Student: How does a minibinder grip a site where oily leucine and isoleucine side chains lie among lysines and serines? The target is archaeal molybdenum cofactor biosynthesis protein MoaB.

Target: MSVPEMHKQGAPSKISFAIVIVSDSRYTQFINGELIDDATTPLIKDLIYKNGFTVHSTHYIPDERSEITKKLIQLLSSNVNVILFSGGTGLAKRDVTVETLEPLFEKKIPGFGELLRNLSYEKISSAAMLTRSTAGILKDKIIFCLPGSPDAVKLALEKLILPECGHILKHLK

Starting binder: DEIIKKRLKKAEEEEKKRPGAFELYGGMYALYLKYKGEKEEYKKYKKEIKKYKKEHGYDDFDIDLDDIDVDDFDDFDFGLD

Tutor: The starting binder meets the oily patch with its second helix and lays an acidic, partly aromatic tail alongside. All structures and outcomes here are computed, not measured.

Student: Are arginine 18 to threonine and aspartate 67 to asparagine predicted to strengthen or weaken binding?

Tutor: To weaken it greatly. Binder Arg18 hydrogen-bonds to the backbone of target Leu104, and binder Asp67 forms a salt bridge with target Lys70. With both charges removed, the binder cannot be placed reliably; either edit could be responsible.

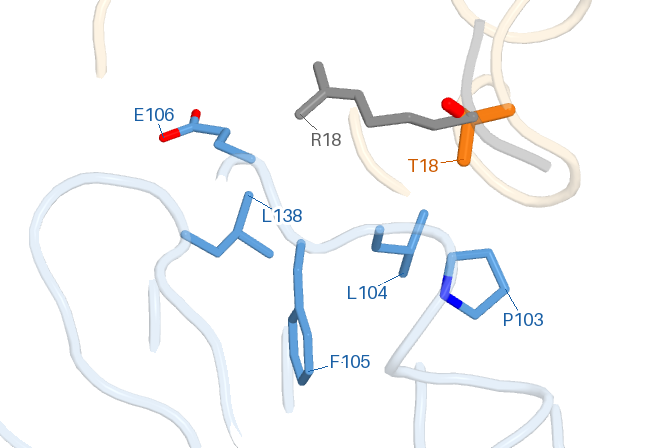
Arginine 18 to threonine, old side chain gray and new orange, with target Pro103, Leu104 and Glu106 among the blue residues. Only one of the repeated predictions is pictured each time, with dashes for its possible hydrogen bonds; some don't hold up in repeat predictions, and the text doesn't count them.

Student: How would binding shift with glutamate 2 to lysine, glycine 26 to valine and aspartate 72 to asparagine?

Tutor: It would probably strengthen, making this the incumbent, our best so far. None of these positions steadily touches the target before or after, so contacts don't explain the gain.

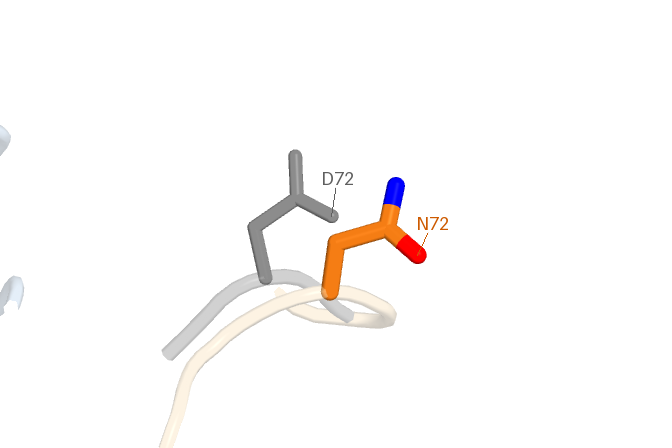
Aspartate 72 to asparagine, with no target residue nearby.

Student: Does alanine 21 to proline reduce binding?

Tutor: Yes, predicted binding falls sharply. Binder Ala21, in the second helix, grazes target Leu104; the variant has no dependable placement. Proline's ring may distort the local backbone.

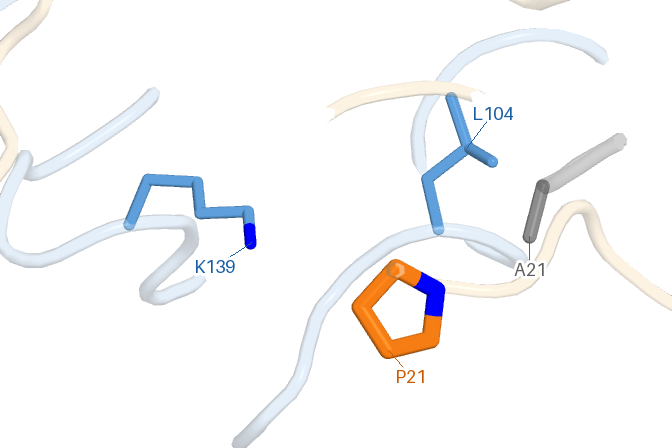
Alanine 21 to proline, overlaid on the earlier pose near target Leu104 and Lys139.

Student: Is arginine 18 to tryptophan predicted to strengthen or weaken binding?

Tutor: To weaken it greatly. The incumbent's arginine rests against target Leu104 and Glu106, while tryptophan yields no convincing complex. A rigid, neutral ring probably cannot replace a flexible, positive side chain beside that glutamate.

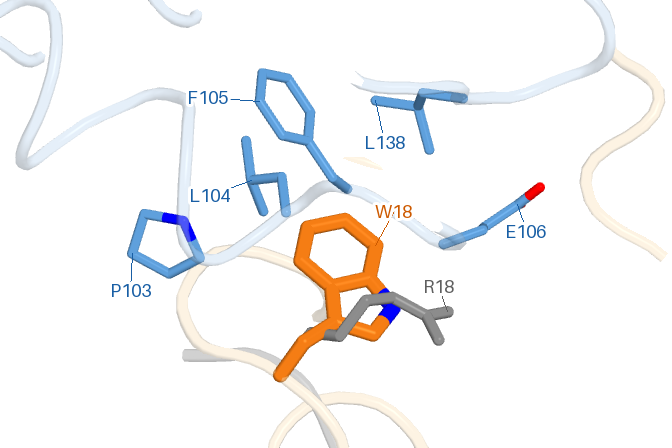
Arginine 18 to tryptophan, overlaid near target Leu104 and Glu106.

Student: How would binding shift with tyrosine 45 to phenylalanine?

Tutor: It would probably strengthen, and the edit is kept. Neither ring, in the binder's third helix, steadily contacts the target. Binder Met28 gains contact with target Ile73, so removing the hydroxyl may adjust packing indirectly.

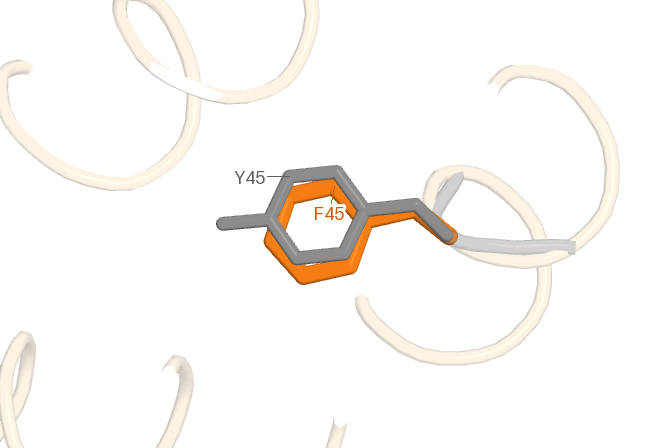
Tyrosine 45 to phenylalanine, with no target residue nearby.

Student: Do proline 19 to methionine and aspartate 67 to glutamine reduce binding?

Tutor: Yes, severely, in the prediction. Binder Pro19, in a loop, leans on target Pro103, but the variant's placement is uncertain. Neutral glutamine cannot keep the salt bridge to target Lys70, which may contribute.

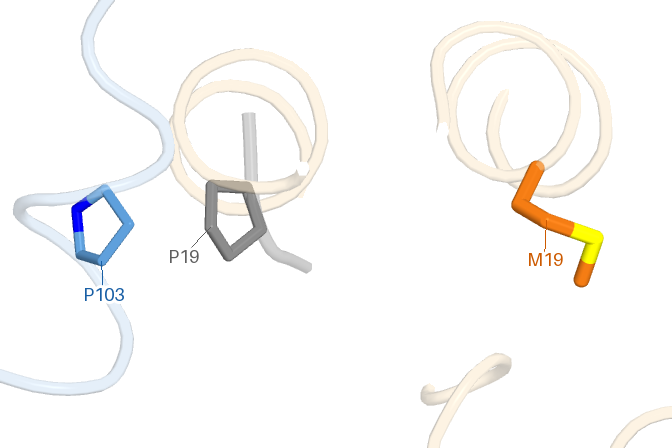
Proline 19 to methionine, overlaid near target Pro103.

Student: Are alanine 21 to serine, leucine 24 to glutamine and aspartate 67 to isoleucine predicted to strengthen or weaken binding?

Tutor: To weaken it greatly, leaving no trustworthy arrangement. Binder Leu24 nestles among target Leu72, Leu76 and Leu138, where polar glutamine likely fits poorly. But this trial also removes the salt bridge and adds a hydroxyl near target Leu104, so the causes are entangled.

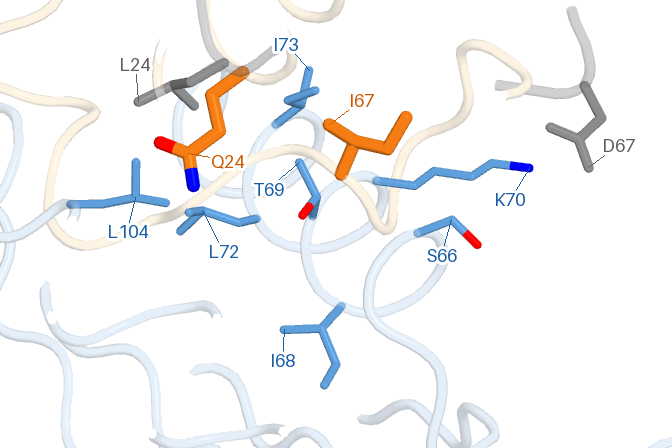
Leucine 24 to glutamine and aspartate 67 to isoleucine, overlaid near target Lys70, Leu72 and Ile73.

Student: How would binding shift with proline 19 to alanine and leucine 24 to phenylalanine?

Tutor: It would likely weaken greatly. The old residues touch target Pro103 and the leucine cluster; the new ones cannot be located confidently. Phenylalanine may crowd the cluster, or alanine may loosen the loop.

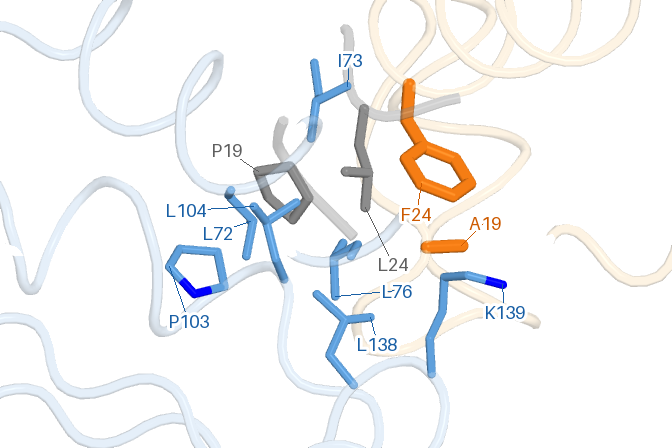
Leucine 24 to phenylalanine and proline 19 to alanine, overlaid near target Leu76, Pro103 and Leu138.

Student: Do isoleucine 63 to leucine and aspartate 67 to tyrosine reduce binding?

Tutor: Yes, modelled binding drops. Binder Ile63 touches target Ser66, Thr69 and Lys70, whereas leucine reaches only Lys70. Tyrosine merely brushes target Lys70 and Lys71, without a salt bridge. Binder Asp64 and Ile68 also lose hold of Lys70, suggesting a looser grip around that lysine.

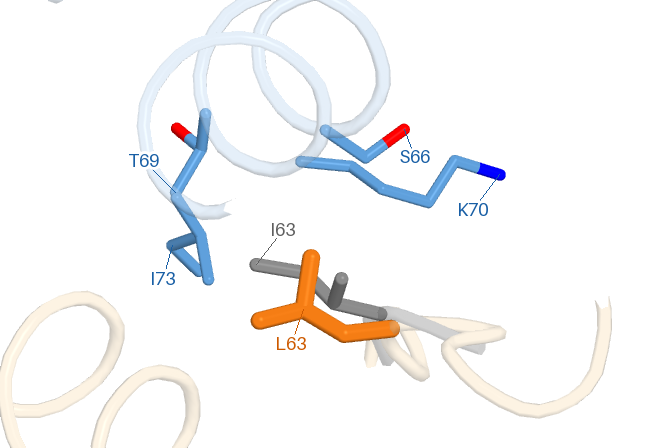
Isoleucine 63 to leucine, beside target Ser66, Thr69 and Lys70.

Student: Is phenylalanine 76 to methionine predicted to strengthen or weaken binding?

Tutor: Neither; predicted binding stays about the same, and the incumbent stands. Both side chains touch target Ser77. Methionine adds target Ser78, and binder Phe78 reaches Ser77, without evident benefit.

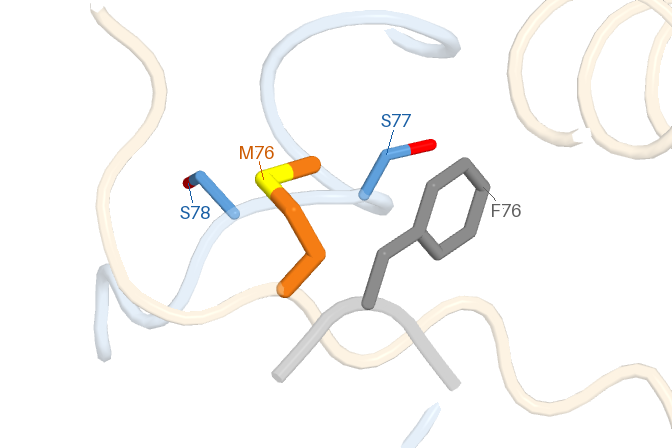
Phenylalanine 76 to methionine, beside target Ser77 and Ser78.

Student: How would binding shift with arginine 7 to methionine and proline 19 to valine?

Tutor: It would probably strengthen, and both edits carry forward. Position 7, in the binder's first helix, makes no steady contact either way. Valine only skims target Pro103 and Leu104, where proline rested against Pro103. Elsewhere, binder Met28 reaches target Ser77, binder Asp74 gains a backbone-to-backbone hydrogen bond with that serine, and binder Phe76 leaves it for target Lys139. The benefit may therefore be indirect.

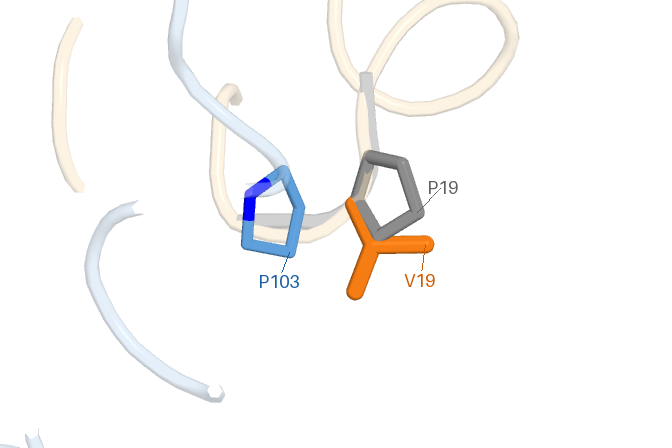
Proline 19 to valine, beside target Pro103.

Student: Does leucine 65 to glycine reduce binding?

Tutor: Yes, computed binding falls steeply. Binder Leu65 only grazes target Lys70 and Ile73, yet with glycine, which brushes target Gln74, the binder shifts. Its Asp64 backbone hydrogen bond moves from Lys70 to Gln74, and its Phe61 and Ile63 change partners. Leucine may help shape this loop.

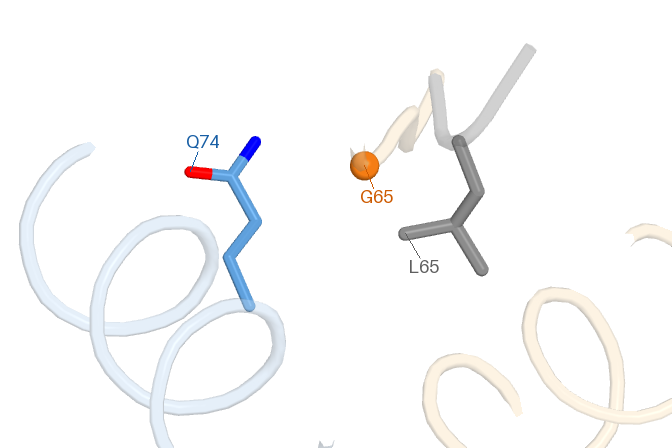
Leucine 65 to glycine near target Gln74, with the old binder overlaid on the new pose.

Student: Is phenylalanine 61 to tyrosine predicted to strengthen or weaken binding?

Tutor: Neither; expected binding is about level, so the incumbent stays. Phenylalanine lies against target Arg65, Ser66 and Thr69, tyrosine only against Ser66. This loop position apparently tolerates a hydroxyl.

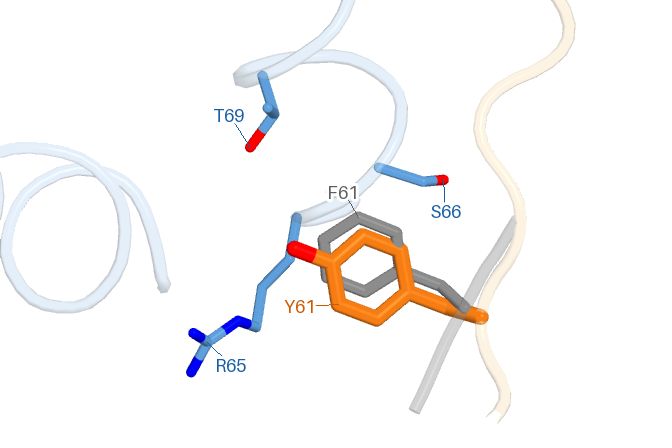
Phenylalanine 61 to tyrosine, beside target Arg65, Ser66 and Thr69.

Student: How would binding shift with leucine 24 to methionine, isoleucine 63 to lysine and phenylalanine 73 to methionine?

Tutor: It would likely weaken greatly. Binder Met24 keeps target Leu138 and adds Leu76 and Leu104, binder Lys63 trades target Thr69 for a salt bridge with Glu67, and binder Met73 keeps target Ser77. However, binder Phe61 loses target Arg65, and binder Asp74 loses its backbone bond. The new contacts apparently cannot offset a disturbed tail, though no edit is isolated.

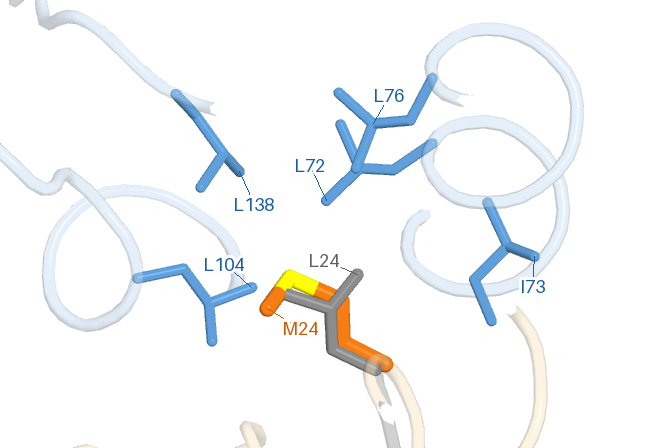
Leucine 24 to methionine, among target Leu76, Leu104 and Leu138.

Student: Do leucine 65 to alanine and phenylalanine 76 to tyrosine reduce binding?

Tutor: Yes, predicted binding declines. Tyrosine keeps contact with target Lys139, while alanine loses leucine's light touches. Despite added packing elsewhere, binder Asp64 again loses its bond to target Lys70. That echo of the glycine trial suggests, without proving, that shrinking position 65 matters.

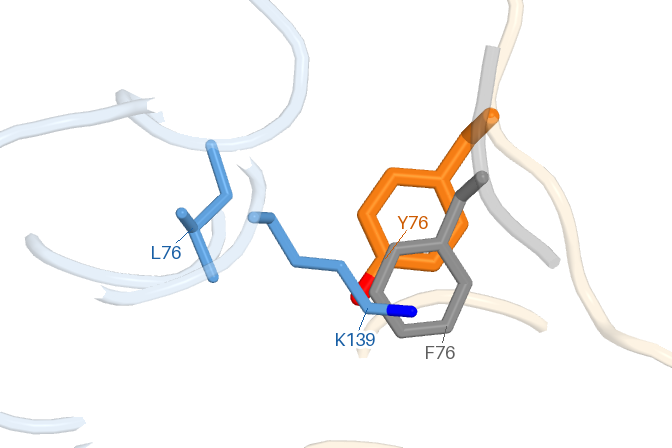
Phenylalanine 76 to tyrosine, beside target Leu76 and Lys139.

Student: Which design is best overall?

Tutor: The incumbent carrying Lys2, Met7, Val19, Val26, Phe45 and Asn72, predicted to bind far better than the start, with a confidently modelled interface.

Final binder: DKIIKKMLKKAEEEEKKRVGAFELYVGMYALYLKYKGEKEEYKKFKKEIKKYKKEHGYDDFDIDLDDIDVDNFDDFDFGLD

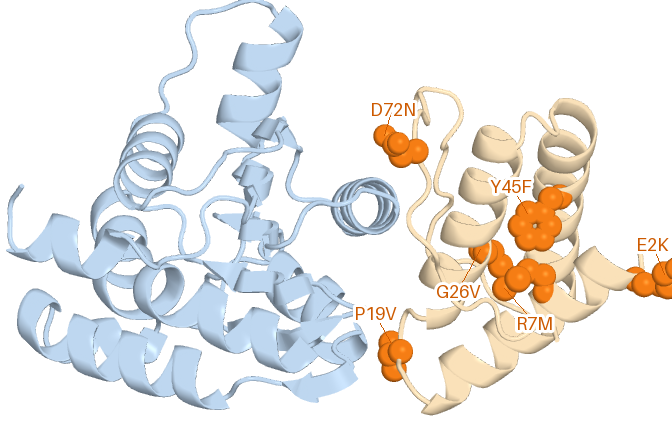
The final complex, target pale blue and binder pale orange, with changed side chains as orange spheres.

Student: What does this target want from a binder?

Tutor: The predictions favor binder Arg18 hydrogen-bonding to the backbone of target Leu104, and nonpolar binder Leu24, Met28 and Leu31 covering target Ile73, Leu76 and Leu138. In the binder's tail, they favor an aromatic ring at 61, aliphatic Ile63, Leu65 and Ile68, and phenylalanines at 73 and 76, with methionine tolerated at 76. Acids meet lysines: binder Asp67 pairs with target Lys70, and binder Asp74 with target Lys139 and Lys141, despite target Asp140 nearby.

They disfavor tryptophan at binder position 18, proline at 21 and glycine at 65. Replacing binder Leu24, Ile63 or Asp67 also looks risky, though each changes only alongside other edits. The predicted gains come from keeping these anchors and editing at the interface's edge or beyond it.